A phenylalanine on a strand, with a tryptophan and a leucine in nearby loops, marks the binding site on this target, an EGF-like domain-containing protein from Astrocoeniina. The binder is a 63-residue miniprotein. All complexes described here are modelled, and all outcomes are predicted from those models rather than measured.

Target sequence: MTGLQFSVIRVIFILTQLSKVTTTNCGRESSIHGMMLRGHTFKTLEAKSLSECVQECNEDDKCQSLNLVPLKDICELNKRTKEARPEDFVTNKECLYVRRWKKRVPLGSIPELPAESCAEIKRSEGAAMRSGGFWIQSSVNSGKASLVNCDVGESNDIDECKSRSLHGCHSDAVCHNTVGSYKCTCKEGFFGNGKTSCSPVGCVGYKWFTEADRRRSFPANEIKCDRLKERSWYRFSEESGTKMATTCVPPYRCNTHAPSWLNGLHPEEHEGIVTRQVCFHWSNHCCHFTTIIRVRNCGSFYTYELGPINLCHIRYCGE

Starting binder: DGDLLTLQAPKDSSDEELKAIIRAFLTLNGISEEMIEKYLRENRIYDEGEYKKMRITLGEDDQ

Backbone model:
Amino acid sequence: MTGLQFSVIRVIFILTQLSKVTTTNCGRESSIHGMMLRGHTFKTLEAKSLSECVQECNEDDKCQSLNLVPLKDICELNKRTKEARPEDFVTNKECLYVRRWKKRVPLGSIPELPAESCAEIKRSEGAAMRSGGFWIQSSVNSGKASLVNCDVGESNDIDECKSRSLHGCHSDAVCHNTVGSYKCTCKEGFFGNGKTSCSPVGCVGYKWFTEADRRRSFPANEIKCDRLKERSWYRFSEESGTKMATTCVPPYRCNTHAPSWLNGLHPEEHEGIVTRQVCFHWSNHCCHFTTIIRVRNCGSFYTYELGPINLCHIRYCGE
Amino acid sequence: DGDLLTLQAPKDSSDEELKAIIRAFLTLNGISEEMIEKYLRENRIYDEGEYKKMRITLGEDDQ
Repeated sequence: MTGLQFSVIRVIFILTQLSKVTTTNCGRESSIHGMMLRGHTFKTLEAKSLSECVQECNEDDKCQSLNLVPLKDICELNKRTKEARPEDFVTNKECLYVRRWKKRVPLGSIPELPAESCAEIKRSEGAAMRSGGFWIQSSVNSGKASLVNCDVGESNDIDECKSRSLHGCHSDAVCHNTVGSYKCTCKEGFFGNGKTSCSPVGCVGYKWFTEADRRRSFPANEIKCDRLKERSWYRFSEESGTKMATTCVPPYRCNTHAPSWLNGLHPEEHEGIVTRQVCFHWSNHCCHFTTIIRVRNCGSFYTYELGPINLCHIRYCGE
Repeated sequence: DGDLLTLQAPKDSSDEELKAIIRAFLTLNGISEEMIEKYLRENRIYDEGEYKKMRITLGEDDQ
């Protein structure tokens, strides 16, 4: 078989298959215009058409995909797909990219096409990957390819958390390495998605106490109580005082029978969320009744995590 | 699901003095005598720091 006869036969077959794909609409990801896979080319050659470049790729077991520069007749054969190396799949208006359609050799299945890790094989092959022996050659080691047993779901991946250039976690988040990727979780005392947001717990979205009759100076003219519906963070407005009362409050203040006071220092900002005792003045003793709360210094104000107390005759007081 | 509440008296108080304080407070808040006696029976009295204490968790159905 001469190279010319083989090339003509392959071109006709490829054109016939491409024509079938076009007429039958079965060419998902068969070509992607304006994109290329950078840094994985193992062969560069001249091709005057897409079918010529595809033919060259189909004749080489290492070929996983190609870049074609039609205006320059440049065909680049790649040893990776965009799935294996998404970080290298970049915009180039003069290029088109084609993943190999026909008889692509799976990454790591032959020693001439080693993977960098089991995780790369998982990215490249997806659901088709089966546990077994694969050829691995790490770029860090620069050693010869060797046969390594890969288990589906096992991670021999790069730990993205060891390099800030590999992860985009929020400054108040912790990076956790996972199989084939990473995830970001906000630090303790923060909430959010871990990537674009981590907000301090208690310092945003709190509820307000706004009543002036919550002030420790307000003599009771009725008996009110705090029927809180759910555990939430609360802030005192200036009308109610700027913080929970800090010393024993006489009975019948704050428009209630047994007023509250914080038995302990309000925290400094760096202490984060702290636990404190709240005392209620009842029956001639400043602390006959108590509950435990959490408190946070949000810099310019305090917030208090308060829950329902299914009692009347008690109320949280400000000063 | 109710909040943990602590009732306390000076350390040298008798157990019966603390129980009387607890009974008076829970009665004021409309808790039935039957439930009050259940709380007093089921929760222990203990010393901590300068106080004699009992911890009680109130349910919504107690009122």

In the starting complex, the binder's first strand pairs with the target through backbone hydrogen bonds, from T6 to target T290 and from Q8 to target H288. Binder L5, L7 and F25 surround the central phenylalanine, F289, while the first helix lies against target W282 and L311.

## Candidate 1

Mutating F to V at position 25 weakens predicted binding, so the starting design remains the current lead. F25 reaches from the first helix to target W282, F289, L311 and I314. With valine, the binder cannot be placed reliably, probably because the small side chain cannot span this hydrophobic patch.

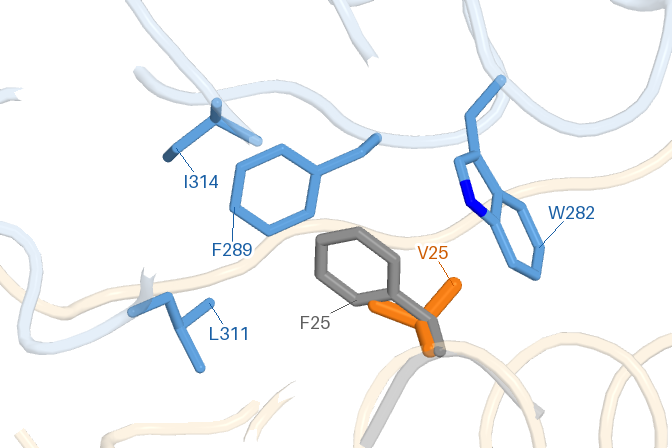
F (gray) to V (orange) at position 25, overlaid on the earlier pose, with target W282, F289, L311 and I314 in blue. Dashes in these pictures mark polar contacts in a single prediction; only those that persist from model to model count as bonds in the text.

## Candidate 2

With I to E at position 21, computed binding goes up sharply, and this candidate becomes the current lead. Isoleucine rests against target W282 and H288. Glutamate keeps the H288 contact and exchanges W282 for a hydrogen bond to target S283. That bond may help, as may removing a beta-branched residue, which tends to fit poorly in a helix.

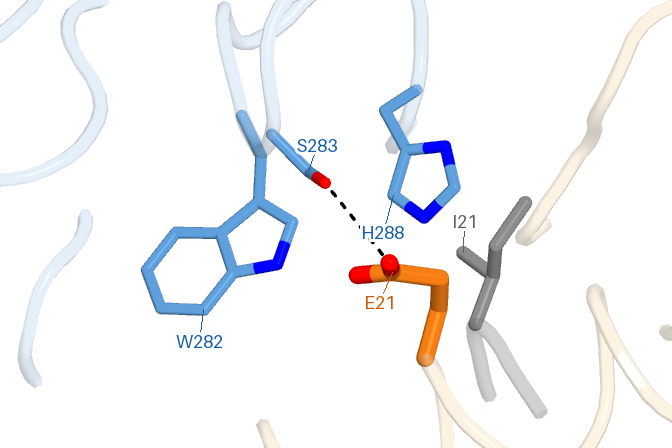
I to E at position 21, with target W282, S283 and H288.

## Candidate 3

Changing T to Q at position 6 gives a much poorer predicted binder. T6 pairs backbone to backbone with target T290, whereas the glutamine variant has no dependable binding geometry. Both residues offer the same backbone groups, so threonine's preference for an extended strand may be the difference.

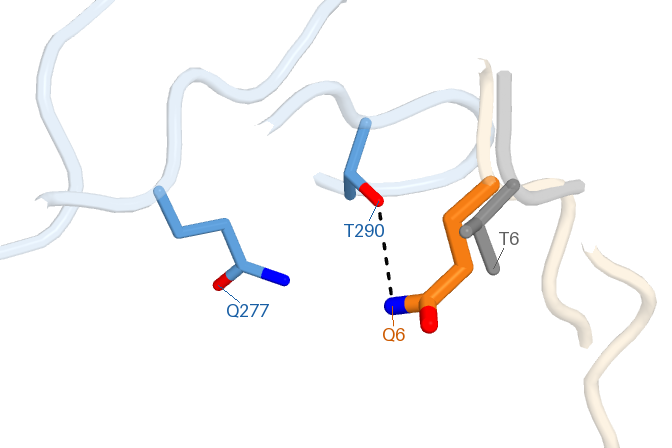
T to Q at position 6, with target Q277 and T290.

## Candidate 4

The mutation E to D at position 60 underperforms the current lead in silico. Either acid only grazes target N310 from this binder loop, and the contacts do not explain why the shorter one fares worse.

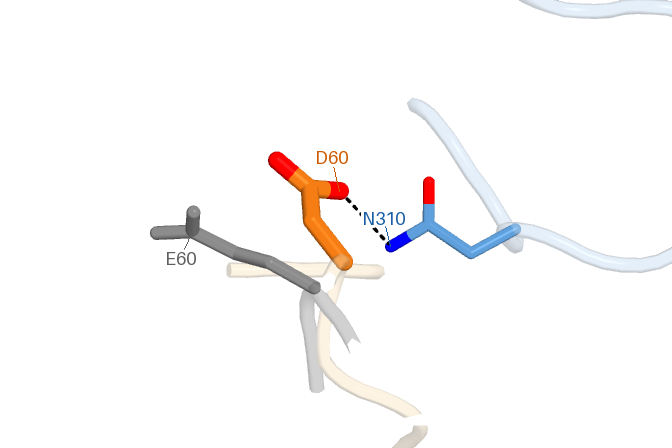
E to D at position 60, near target N310.

## Candidate 5

Predicted binding is much weaker after D to E at position 62. Neither loop residue holds a steady contact with the target. Elsewhere, binder Q8 gains packing against target C287, but binder L58 loses a backbone hydrogen bond to target N310. The longer side chain may therefore act indirectly, by shifting the binder's C-terminal loop.

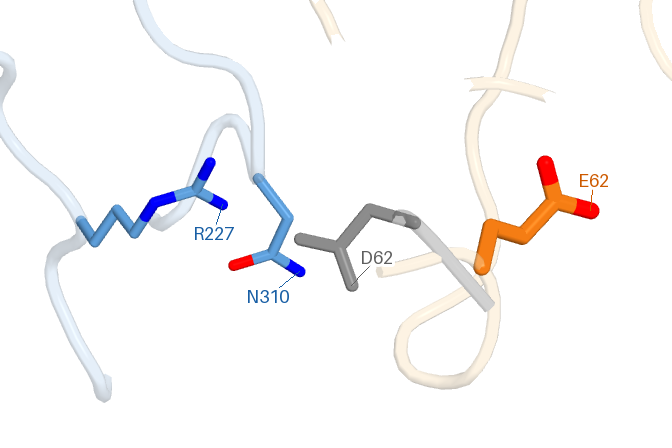
D to E at position 62, with target R227 and N310.

## Candidate 6

For T to L at position 6, computed binding goes down steeply. Where threonine pairs with target T290, leucine leaves the binder without a credible placement. A polar and a nonpolar replacement thus fare alike. Both lack threonine's beta branch and hydroxyl, either of which could help hold this strand in shape.

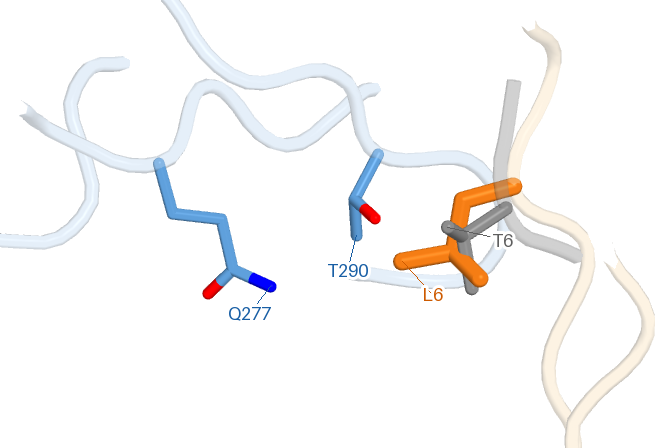
T to L at position 6, overlaid on the earlier pose, with target Q277 and T290.

## Candidate 7

Mutating L to I at position 58 yields a much better predicted binder, which takes over as the current lead and retains E21. Isoleucine preserves the backbone hydrogen bond to target N310 and the packing against L311, and it adds packing against N310. Binder L26 now reaches target L311 as well. Since the two side chains are isomers, the gain probably comes from shape, with the branch nearer the backbone fitting this target loop more closely.

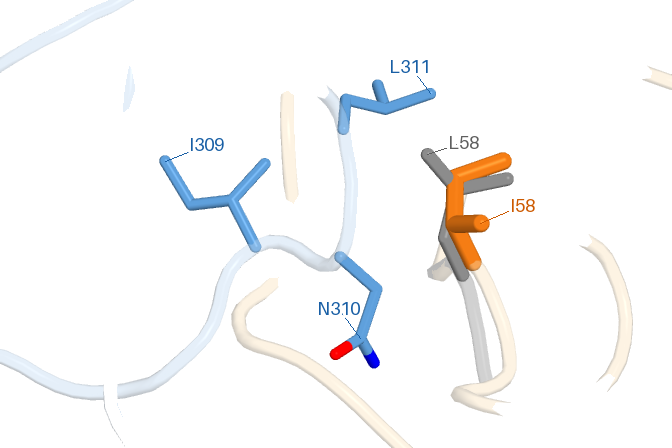
L to I at position 58, with the old binder overlaid on the new pose beside target I309, N310 and L311.

## Candidate 8

With L to P at position 4, predicted binding is stronger, and the mutation joins E21 and I58 in the current lead. The backbone hydrogen bond to target T291 persists, while neighbouring L5 gains contacts with target F280, F289 and I314 relative to the previous lead. Proline may stiffen the loop entering the first strand and so seat L5. Binder E21 meanwhile loses its bond to target S283 and its packing against H288, though it hydrogen bonds to that histidine.

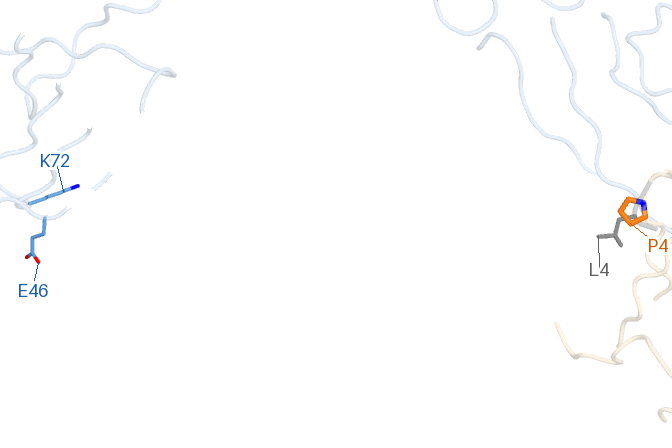
L to P at position 4, with target E46 and K72.

## Candidate 9

Computed binding is essentially unchanged by E to L at position 21, so glutamate stays. Leucine replaces the hydrogen bond to target H288 with packing against H288 and F289. A charge thus seems unnecessary here. Glutamate and leucine both suit a helix better than isoleucine, which could explain the pattern, although isoleucine is assessed in a different background.

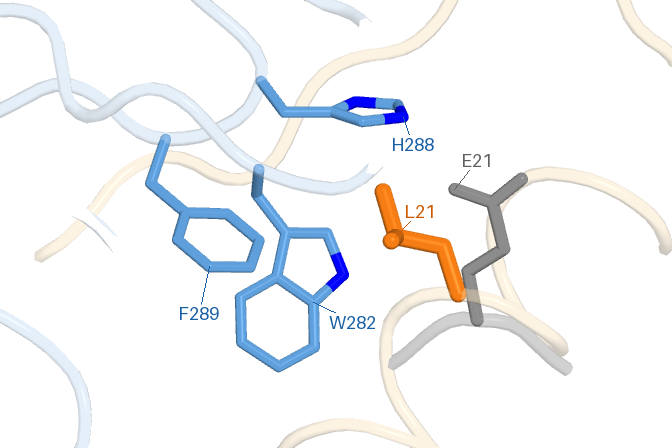
E to L at position 21, with target W282, H288 and F289.

## Candidate 10

The candidate carrying L to F at position 28 is a poorer predicted binder. Phenylalanine keeps leucine's contacts with target W282 and H313, reaches H257 and adds a backbone hydrogen bond to H313. Binder F25, N29 and I31 also gain contacts, but L5 loses target I314. The larger ring may favor the helix at the strand's expense, so a more extensive interface need not improve the prediction.

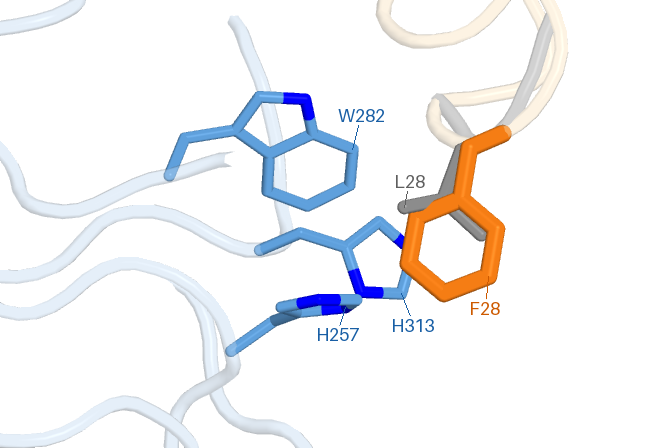
L to F at position 28, with the old binder overlaid on the new pose beside target H257, W282 and H313.

## Candidate 11

Changing E to T at position 60 leaves predicted binding about level, and the mutation is not kept. Threonine, like glutamate, only brushes target N310, suggesting that the charge contributes little. Binder E48 comes close to the similarly charged target D60 without an evident net cost.

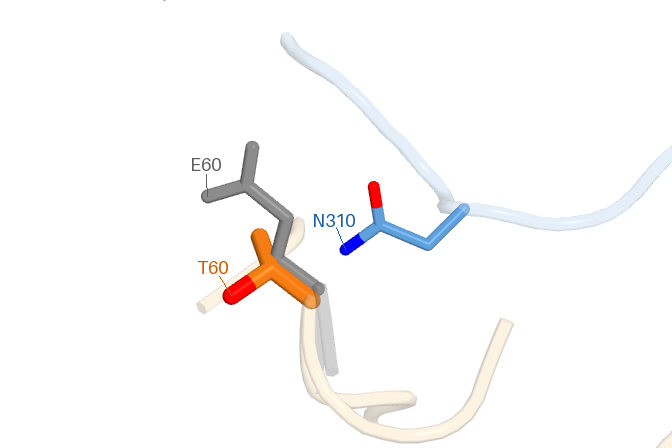
E to T at position 60, with the old binder overlaid on the new pose beside target N310.

## Candidate 12

The mutation Q to K at position 63 roughly matches the current lead in silico and does not displace it. The terminal glutamine hydrogen bonds to target R227 and lies against N310. Lysine keeps that packing and moves its hydrogen bond to N310, apparently an even exchange.

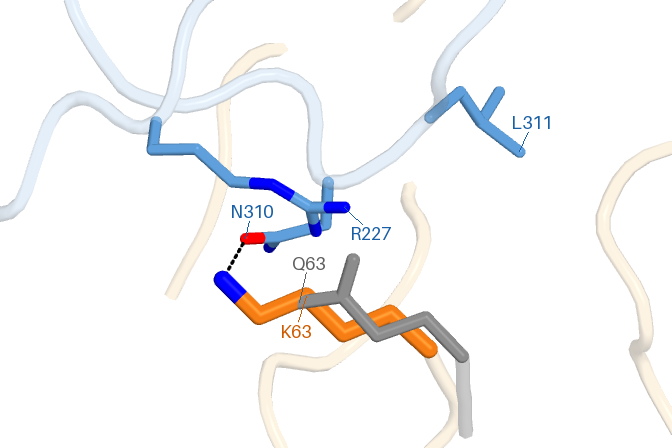
Q to K at position 63, with target R227, N310 and L311.

## Candidate 13

After L to N at position 5, predicted binding is far weaker. L5 sits among target F280, F289, I309 and I314, whereas the asparagine variant gives no trustworthy model of the complex. An amide is probably costly to bury among side chains that cannot satisfy its hydrogen bonds.

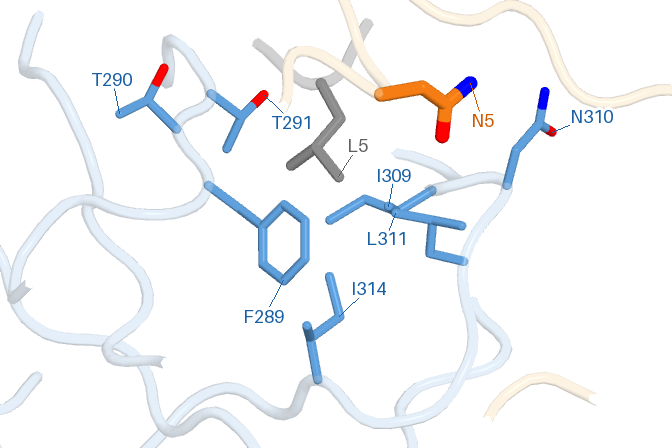
L to N at position 5, with target residues including F289, I309 and I314.

## Candidate 14

Computed binding holds steady with L to M at position 7, and the current lead keeps leucine. Both residues lean from the first strand onto target F289, which seems to accept either similarly sized hydrophobic partner.

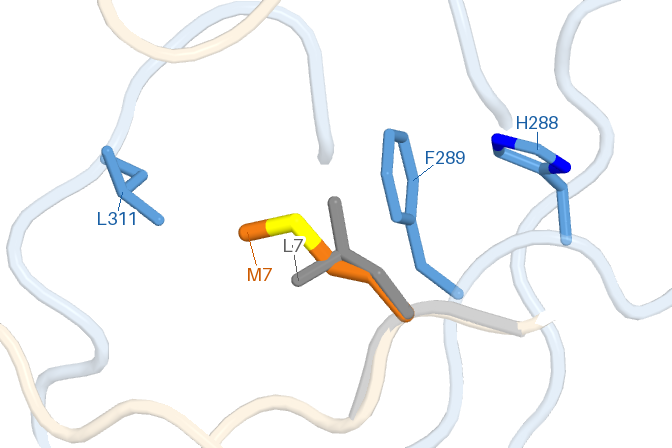
L to M at position 7, with target H288, F289 and L311.

## Candidate 15

Mutating Q to I at position 63 gives a comparable predicted binder, which is not carried forward. Isoleucine still touches target N310 but gives up the hydrogen bond to R227. Together with the lysine result, this suggests that the terminal hydrogen bond is dispensable.

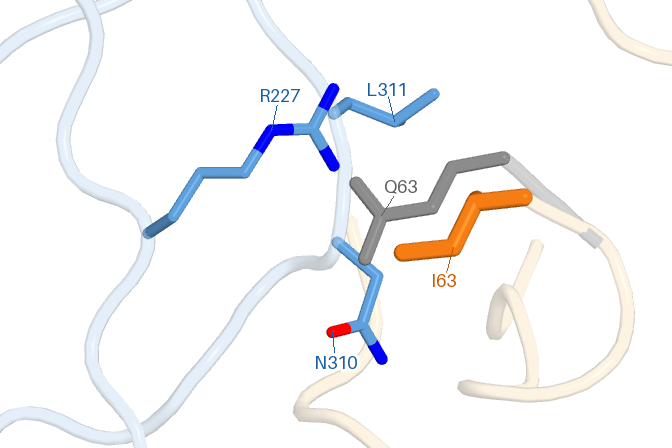
Q to I at position 63, with target R227, N310 and L311.

## Candidate 16

With D to N at position 3, predicted binding is about the same, and aspartate is retained. The salt bridge to target R231 becomes a hydrogen bond, while packing against G307 and backbone pairing with P308 survive. A hydrogen bond to the G307 backbone is lost. The remaining contacts appear sufficient without a negative charge.

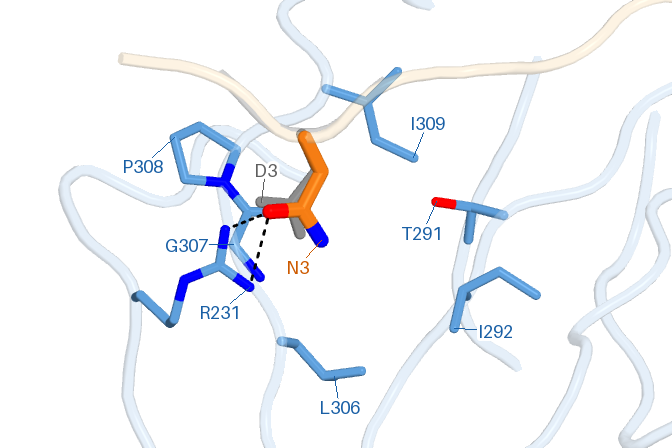
D to N at position 3, with target residues including R231, G307 and P308.

## The resulting design

Candidate 8 is the best design overall and far outperforms the start in silico. It carries L to P at position 4, I to E at position 21 and L to I at position 58.

Final binder: DGDPLTLQAPKDSSDEELKAEIRAFLTLNGISEEMIEKYLRENRIYDEGEYKKMRITIGEDDQ

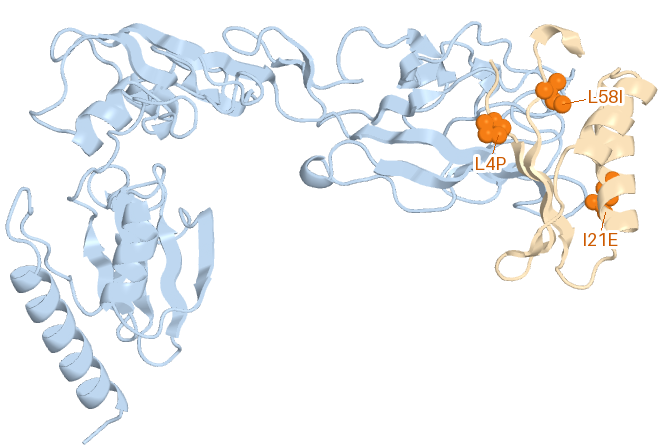
The final complex, with the target in pale blue, the binder in pale orange and the side chains that differ from the start as orange spheres.

The predictions favor a binder that pairs a strand with target H288 and T290 and covers the hydrophobic surface around F289, W282 and L311. On the strand side, they favor proline at position 4, leucine at 5, threonine at 6 and a medium-sized hydrophobic residue at 7. On the helix, they favor a large aromatic at 25, leucine at 28 and either glutamate or leucine at 21. Isoleucine at 58 is preferred against target N310 and L311. Position 63 is permissive, and position 3 accepts an acid or its amide.

Predicted binding suffers from a polar residue at 5, glutamine or leucine at 6, a smaller side chain at 25 or a bulkier one at 28. The predictions also disfavor aspartate at 60 and glutamate at 62, so even conservative mutations with little target contact call for caution in the binder's C-terminal loop.